Mutating a minibinder against a DUF1540 protein

The starting design is a 90-residue minibinder that lays two helices against a DUF1540 domain-containing protein from Bacillota. All structures and binding effects here are computed estimates, untested by experiment.

Target sequence: MTDLKCSVETCCFHDGDCCCRNDIMVGGAKACSCDETCCENFEQQKEGSARNADGYPDRMTQIDCEAVKCRYNTNYKCQAEHVDMRGSRAGDRRETACATFVER

Starting design: QLAFYLNFYIEVNYYLKQAYNTFQKRLAKAGNNKKLRKKARKAHLKQDRRLQNKKRIVKQYIRYYKRKEHGGGGKHHKKHKKHKKHHKHN

Here is the predicted structure of the unmutated complex.
């Protein structure tokens, strides 16, 4: 379980710098830097759409991660105490990134 | 109408939890087999997106019927009054 802060304001799961999902997948199997990672679950919020927030957001997030070169990646799971997702104005998942990524 | 969608919301959340659990079991069975793990991840992302979209739609219906019950869409200014307590002087 990881404390997840998400700054991606354009994502339909974003609420108050948190993520309303119980789990996310970080992509970037060949990533050597944070800019080469992404949140695979990003979905751009559409006009008129209800928020996907449950009203009871949980700070405890399961993070599955493909970025195996990250020092925090253990068997495709993130072991960091804190993860920060960036890309506040992302229009696509490729414009998101795990800012906590550190190449081992 | 509202009750129906509230129950549907509970069901979708249950299916999201079960989908994640199934995904983790597939990963455990795949072990270090990269091809099987990649396949499991792709399938899970696809199923998760489908369920999340269904959840979003159900929430839209819940929001709609809650507004309809409170007159949120209309020009109705009258509200239900529960009771008046200031008439106990008799």
């Amino acid at each position: 379980m990881t404390d997840l802060k998400c700054s991606v304001e354009t994502c339909c799961f974003h609420d108050g710098d948190c993520c309303c999902r119980n789990d996310i997948m970080v992509g970037g199997a060949k990533a050597c830097s944070c800019d080469e990672t992404c949140c695979e679950n990003f979905e751009q919020q559409k006009e008129g759409s209800a928020r996907n927030a449950d009203g009871y957001p949980d700070r405890m997030t399961q993070i599955d991660c493909e970025a195996v070169k990250c020092r925090y990646n253990t068997n495709y799971k993130c072991q960091a105490e804190h993860v920060d997702m960036r890309g506040s104005r992302a229009g696509d998942r490729r414009e998101t990134a795990c800012a906590t990524f550190v190449e081992r | 109408q509202l009750a129906f969608y509230l129950n549907f919301y509970i069901e979708v959340n249950y299916y999201l939890k079960q989908a994640y659990n199934t995904f983790q079991k597939r990963l455990a069975k795949a072990g270090n087999n990269k091809k099987l793990r990649k396949k499991a991840r792709k399938a899970h992302l696809k199923q998760d997106r489908r369920l999340q979209n269904k959840k979003r739609i159900v929430k839209q219906y819940i929001r709609y019927y809650k507004r309809k019950e409170h007159g949120g869409g209309g020009k109705h200014h009258k509200k239900h009054k529960k009771h008046k307590k200031h008439h106990k002087h008799n």

From the first helix, the binder's Tyr20, Phe23 and Gln24 meet the target's strands around Asp23, Met25 and Asp64. The second helix runs mostly along target loops, pairing its Asp48, Arg49 and Lys55 with the target's Arg21, Glu43 and Asp54. Each trial mutates the running best, initially this design. Mutated residues always belong to the binder.

Trial 1 puts methionine in place of Leu45, which packs against target Glu40, and isoleucine in place of Asp48, the salt-bridge partner of target Arg21. Computed binding goes down sharply, and the variant finds no reliable position on the target. Isoleucine cannot balance arginine's charge, a plausible cause, though either mutation could be responsible.

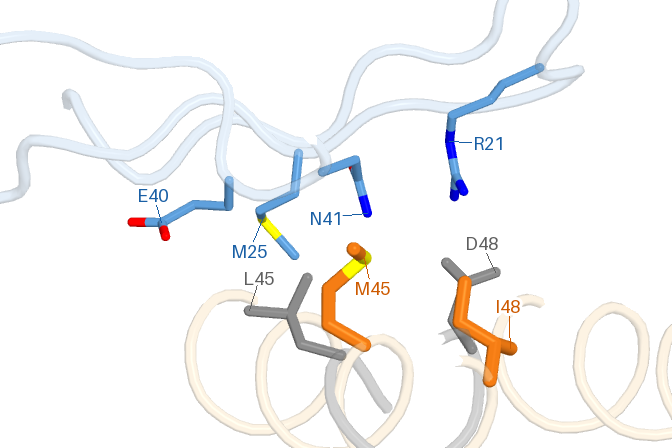
Met45 and Ile48 overlaid on the earlier pose near target Arg21 and Glu40, with old side chains gray, new ones orange and target residues blue. These views use one predicted model apiece and draw its polar contacts as dashes; only those that persist from model to model count as bonds in the text.

Trial 2 tests tryptophan in place of His44 and aspartate in place of Gln60, neither of which holds a lasting target contact. The pair is expected to enhance affinity and becomes the running best. Trp44 packs against target Met25, and Asp60 hydrogen-bonds to the backbone of target Ala50. A broad ring covering a greasy methionine probably helps, but the mutations are not tested separately.

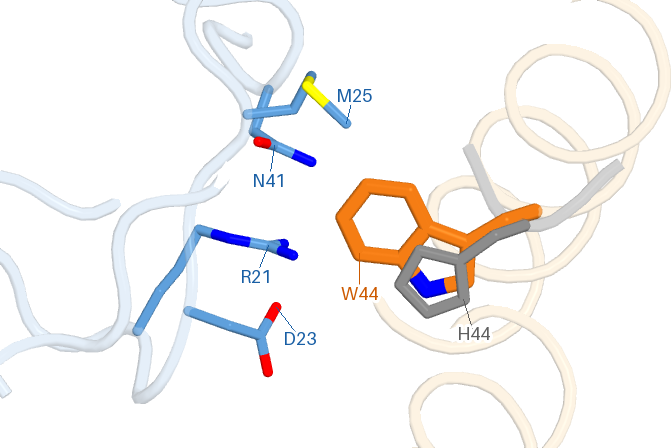
Tryptophan in place of His44, near target Asp23, Met25 and Asn41.

Trial 3 has methionine in place of Phe23, which rests on target Met25, and phenylalanine in place of both the noncontacting Gly31 and Lys59, which hydrogen-bonds to the backbone of target Arg51 and Ala53. Predicted binding is essentially unchanged, so the running best stays. Met23 still covers target Met25, Phe31 grazes target Tyr76, and Phe59 leans on target Asn52. The lysine's hydrogen bonds seem replaceable.

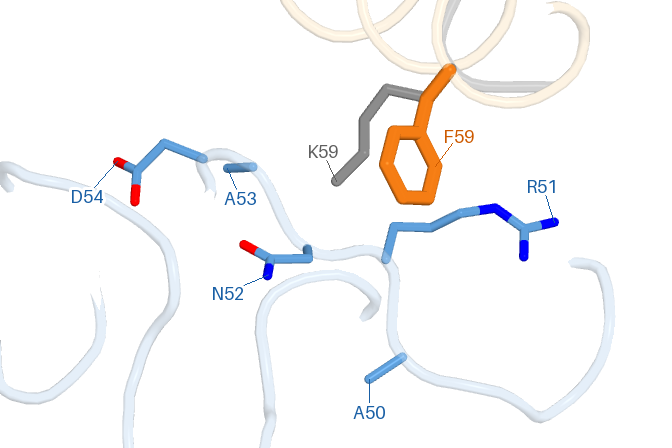
Phenylalanine in place of Lys59, beside target Ala50 through Asp54.

Trial 4 uses alanine in place of Leu45, serine in place of Asp48 and arginine in place of Lys59, altering the contacts with target Glu40, Arg21 and the Arg51 loop. The variant ranks far worse. Again no dependable pose emerges, and the overlap with trial 1 suggests that Leu45, Asp48 or both anchor the helix.

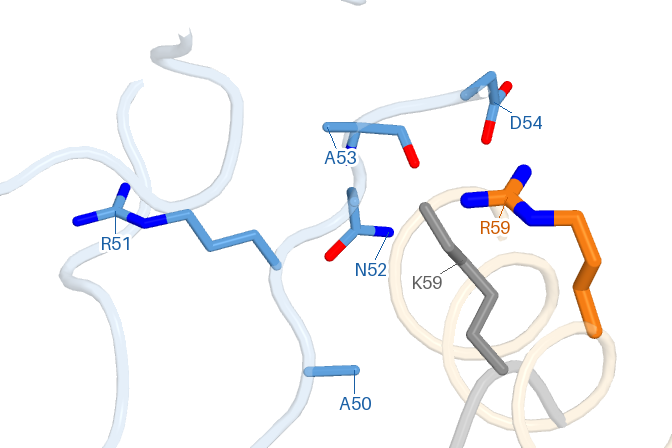
Arginine in place of Lys59, overlaid on the earlier pose beside target Ala50 through Asp54.

Trial 5 places histidine at Tyr20, which lies against target Asp23 and hydrogen-bonds to target Asp64, and serine in place of the noncontacting Asn33. The combination is predicted to be harmful. His20 keeps the packing but loses the hydrogen bond, probably because it is shorter, while Ser33 stays clear of the target.

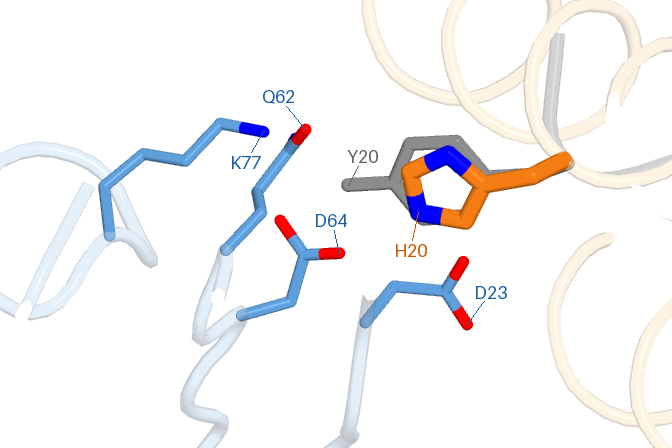
Histidine in place of Tyr20, near target Asp23 and Asp64.

Trial 6 introduces asparagine in place of Gln24, lysine in place of Arg37 and isoleucine in place of Arg56. The glutamine hydrogen-bonds to target Asp64 and Lys77, while the arginines form salt bridges with target Glu66 and Glu43, respectively. Predicted binding is greatly reduced. Asn24 retains only target Lys77, Lys37 reaches target Asn75 and Tyr76, and Ile56 rests on target Asn52. Any of the lost links to acidic side chains could contribute.

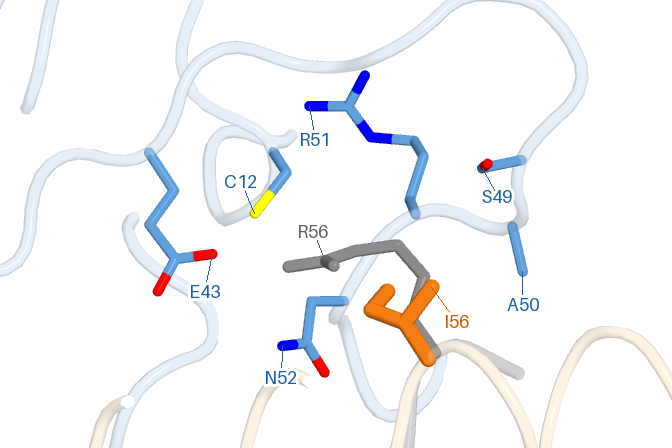
Isoleucine in place of Arg56, near target Glu43 and Asn52.

Trial 7 combines phenylalanine in place of Tyr20, arginine in place of Gln52 and threonine in place of Asp60. The old residues hydrogen-bond to target Asp64, Asn52 and Ala50, respectively, and Gln52 also lies against target Phe13. Computed binding drops steeply, and the binder's placement becomes uncertain. Phenylalanine lacks the hydroxyl that serves target Asp64, but the cause cannot be isolated.

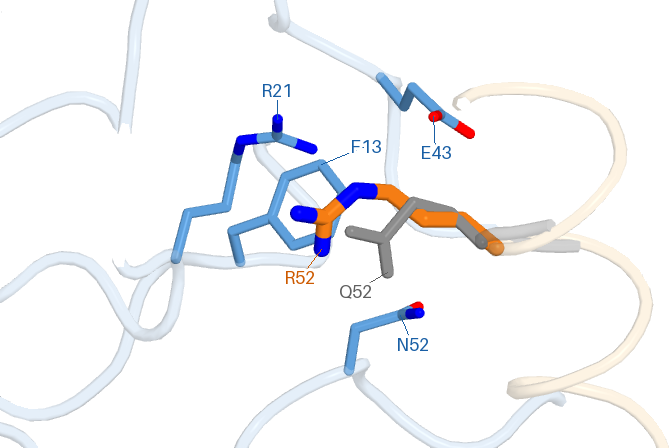
Arginine in place of Gln52, overlaid on the earlier pose near target Phe13, Arg21 and Asn52.

Trial 8 puts leucine in place of Tyr9, which hydrogen-bonds to target Asp54, alanine in place of Lys59, which bonds to the target's loop backbone, and asparagine in place of the noncontacting His70. This design ranks better and becomes the running best. Leu9 and Asn70 make no stable contact, and Ala59 just brushes target Ala50. The contacts do not explain the gain, but the surrendered hydrogen bonds appear dispensable.

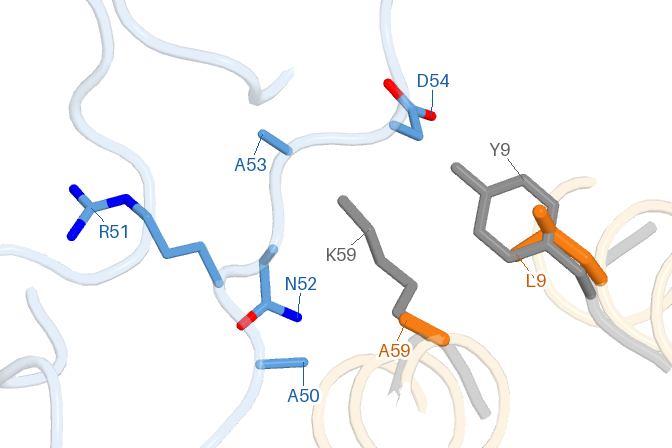
Alanine in place of Lys59 and leucine in place of Tyr9, beside target Ala50 through Asp54.

Trial 9 tries histidine in place of Tyr20, the partner of target Asp64, with proline in place of Lys34 and leucine in place of Glu69, both noncontacting. The set is predicted to be harmless, though not helpful enough to keep. His20 again touches only target Asp23, and the others touch nothing consistently. Either histidine's cost is modest or its companions offset it.

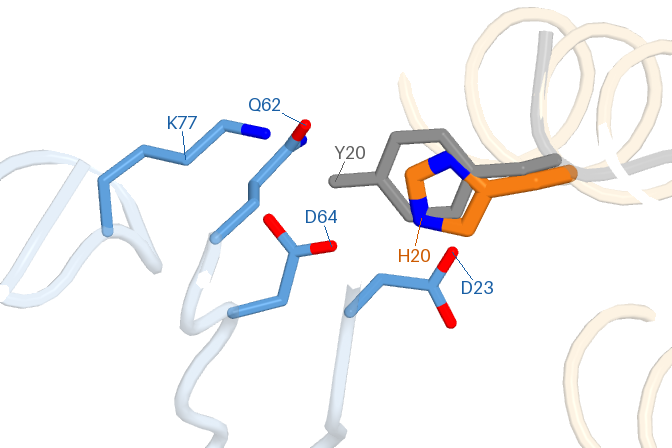
Histidine in place of Tyr20, with target Asp23, Gln62, Asp64 and Lys77.

Trial 10 has proline in place of Lys34, serine in place of Asn53 and isoleucine in place of His80, all without a regular target partner. Computed binding goes up, and all three enter the running best. None gains a contact, although the binder's Arg41 now packs against target Glu40. Proline often suits the start of a helix and may steady the second one, but that is conjecture.

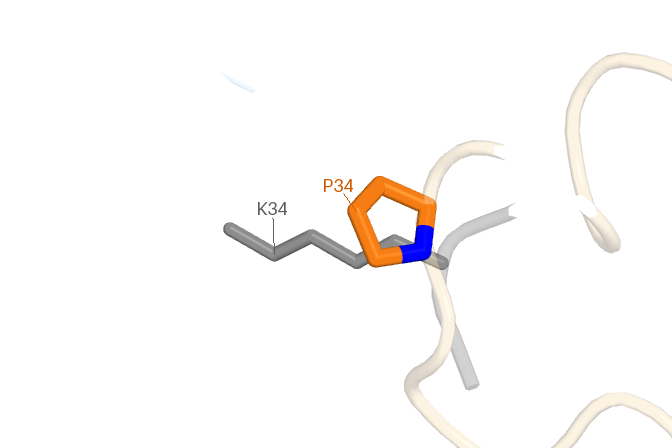
Proline in place of Lys34, with no target residue close enough to draw.

Trial 11 brings histidine in place of Tyr20, again disturbing the target Asp64 contact, and lysine in place of both Ala59, now against target Ala53, and the noncontacting His83. The variant is expected to reduce affinity. Lys59 recovers its backbone hydrogen bonds and Lys83 stays free, while His20 misses target Asp64. The recovered bonds apparently cannot make up for what is lost.

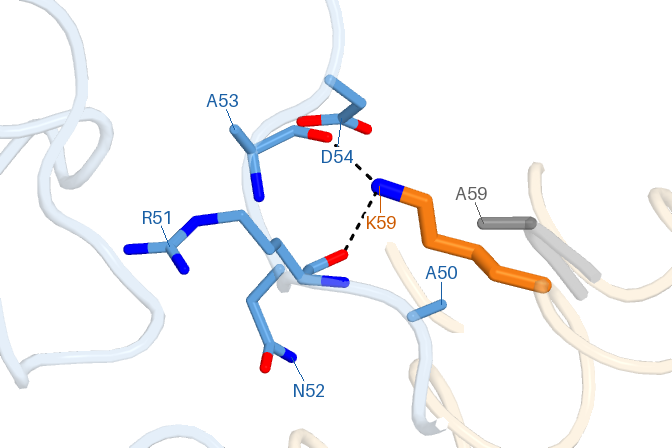
Lysine in place of Ala59, near target Arg51 and Ala53.

Trial 12 tests histidine in place of Asn13, tyrosine in place of Asn32 and histidine in place of Arg49. These respectively skim target Asp54, hydrogen-bond to target Tyr76 and bond to the backbone of target Glu40. The design ranks much worse. His13 loses touch, Tyr32 packs against target Tyr76 and bonds to target Asn75, and His49 bonds to target Glu43. These reasonable-looking contacts leave the decline unexplained.

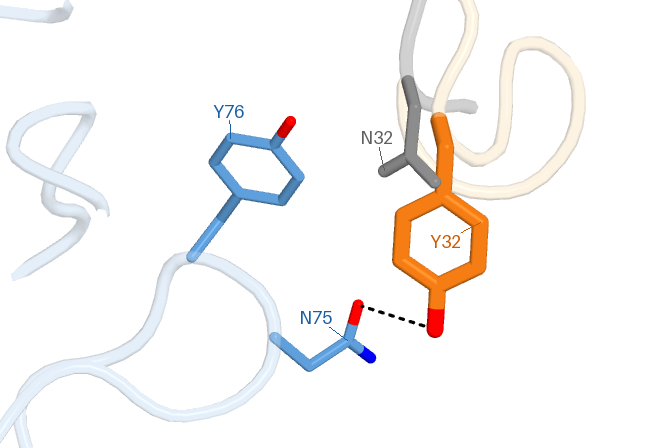
Tyrosine in place of Asn32, beside target Asn75 and Tyr76.

Trial 13 puts tyrosine in place of Trp44, which covers target Met25 and Asn41, and leucine in place of Arg56, the partner of target Glu43. Computed binding goes down markedly. Tyr44 trades its packing for a hydrogen bond to target Asp23, and Leu56 lies against target Ala50 and Arg51. Both the lost nonpolar cover and the lost salt bridge may matter.

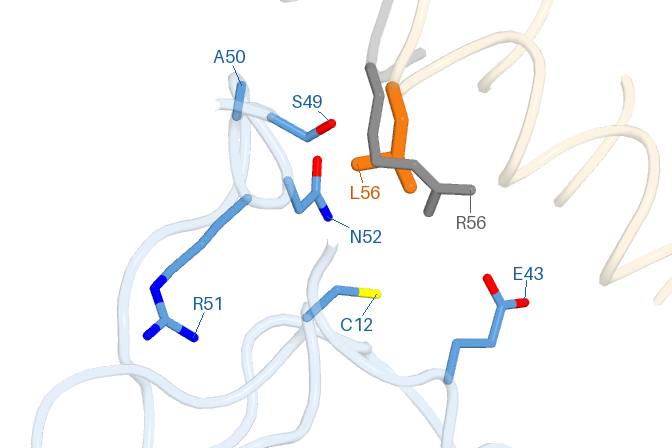
Leucine in place of Arg56, near target Glu43, Ala50 and Arg51.

Trial 14 uses methionine in place of Asn32 and tyrosine in place of Arg56, which engage target Tyr76 and Glu43. The pair is predicted to be very harmful. Met32 only grazes target Tyr76, and Tyr56 packs against target Cys12 and Phe13. Every variant lacking Arg56 fares badly, suggesting that packing cannot replace its charge, although it never changes alone.

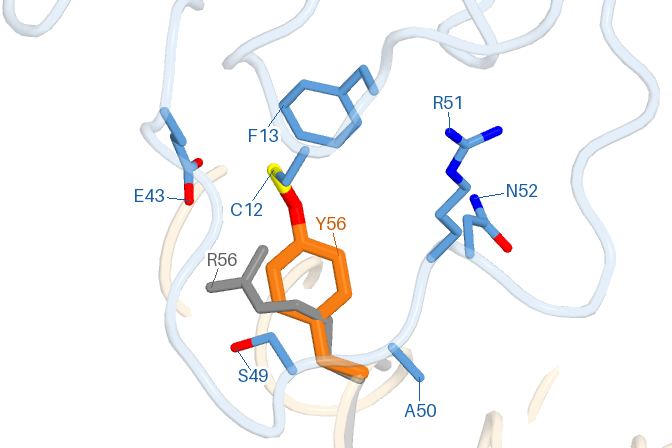
Tyrosine in place of Arg56, near target Cys12, Phe13 and Glu43.

Trial 15 pairs glutamine in place of Asn32, the partner of target Tyr76, with arginine in place of Lys55, which forms a salt bridge with target Asp54. Predicted binding is reduced. Gln32 loses the hydrogen bond, while Arg55 keeps the bridge and adds a bond to the backbone of target Asn52. Extra contact here evidently guarantees nothing, and the cause is unclear.

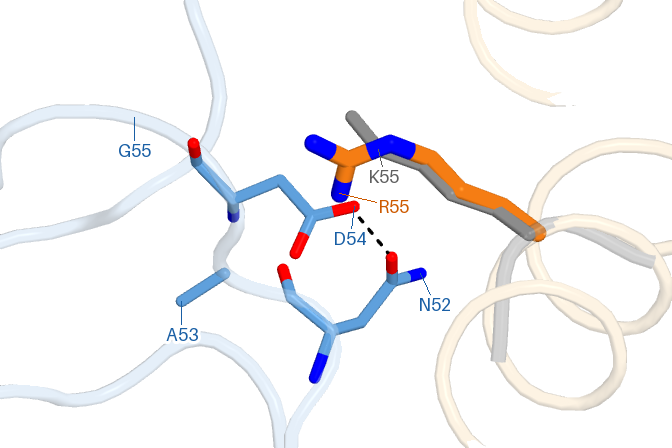
Arginine in place of Lys55, beside target Asn52 and Asp54.

Trial 16 introduces arginine in place of Asn32, isoleucine in place of Arg49 and valine in place of Lys55, whose partners are target Tyr76, Glu40 and Asp54. It ranks about level and is not kept. The binder shifts, with Ile49 against target Glu43, Arg32 brushing target Tyr76 and Val55 skimming target Asn52 and Tyr56. None of the three original polar contacts seems essential, at least in this pose.

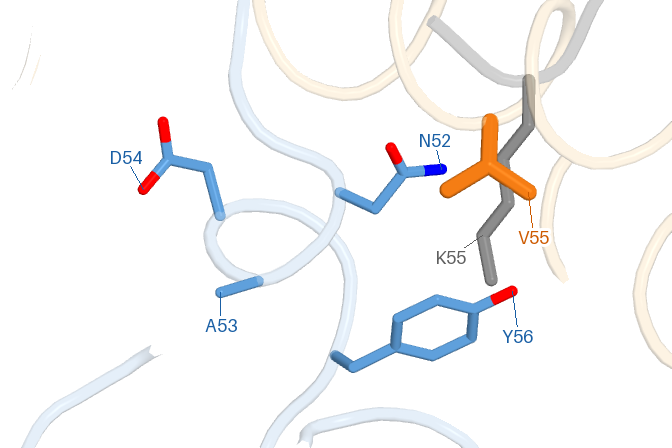
Valine in place of Lys55, near target Asn52, Asp54 and Tyr56.

Trial 17 puts phenylalanine in place of Arg37 and leucine in place of Lys55, which form salt bridges with target Glu66 and Asp54. Predicted binding is about unchanged, and the running best stands. Phe37 spreads across target Met25, Glu66 and Tyr76, while Leu55 meets target Ala53. At these positions, packing may compensate for charge pairing.

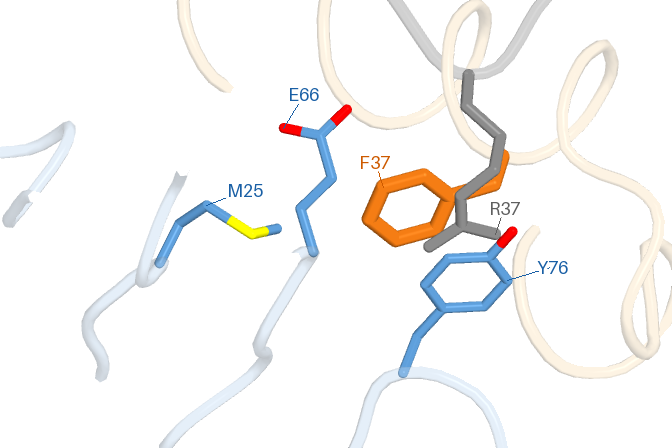
Phenylalanine in place of Arg37, among target Met25, Glu66 and Tyr76.

Trial 18 has isoleucine in place of Leu9, which skims target Ala53 and Asp54, asparagine in place of Tyr20 and threonine in place of Lys55, the partners of target Asp64 and Asp54. The variant is expected to reduce affinity substantially. Ile9 packs more closely, Thr55 grazes target Asn52, and Asn20 bonds to target Asp23 instead of Asp64. Since other trials tolerate losing Lys55, the missing tyrosine is the likelier cause.

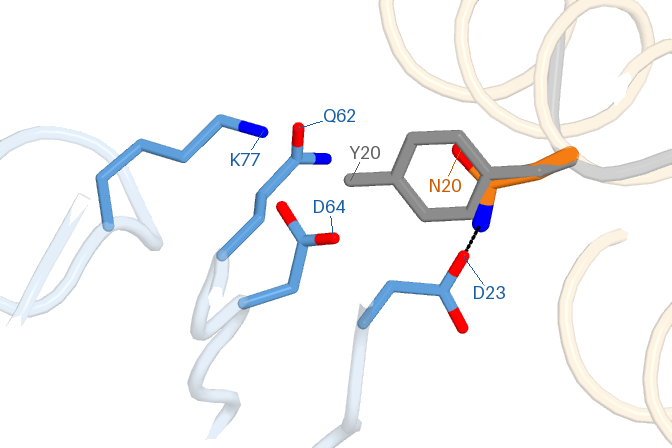
Asparagine in place of Tyr20, near target Asp23 and Asp64.

The overall best is the design from trial 10, which ranks far better than the start and has a confidently predicted interface. It carries Leu9, Pro34, Trp44, Ser53, Ala59, Asp60, Asn70 and Ile80.

Final design: QLAFYLNFLIEVNYYLKQAYNTFQKRLAKAGNNPKLRKKARKAWLKQDRRLQSKKRIVADYIRYYKRKENGGGGKHHKKIKKHKKHHKHN

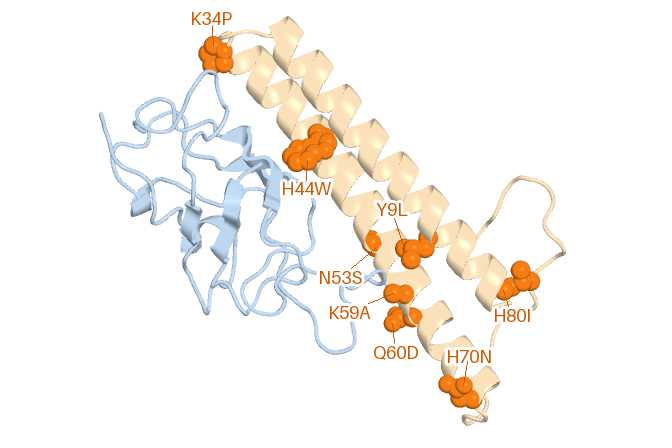
The final complex, with the target pale blue, the binder pale orange and side chains that differ from the start as orange spheres.

Against the target's strands, the predictions favor tyrosine at binder position 20, long enough to hydrogen-bond to target Asp64, with Gln24 bonding alongside it. They favor nonpolar cover for target Met25, supplied by tryptophan at 44 and phenylalanine or methionine at 23. Along the target's loops, they favor Leu45 against target Glu40, Asp48 opposite target Arg21, Gln52 against target Phe13 and Arg56 paired with target Glu43. Because mutations come in groups, each assignment is an inference.

Binder positions 37, 49 and 55 can accept some hydrophobic side chains without predicted gain, and alanine suffices at 59. The models argue against shortening Tyr20 or removing its hydroxyl, neutralizing Arg56, or replacing Leu45 and Asp48 together.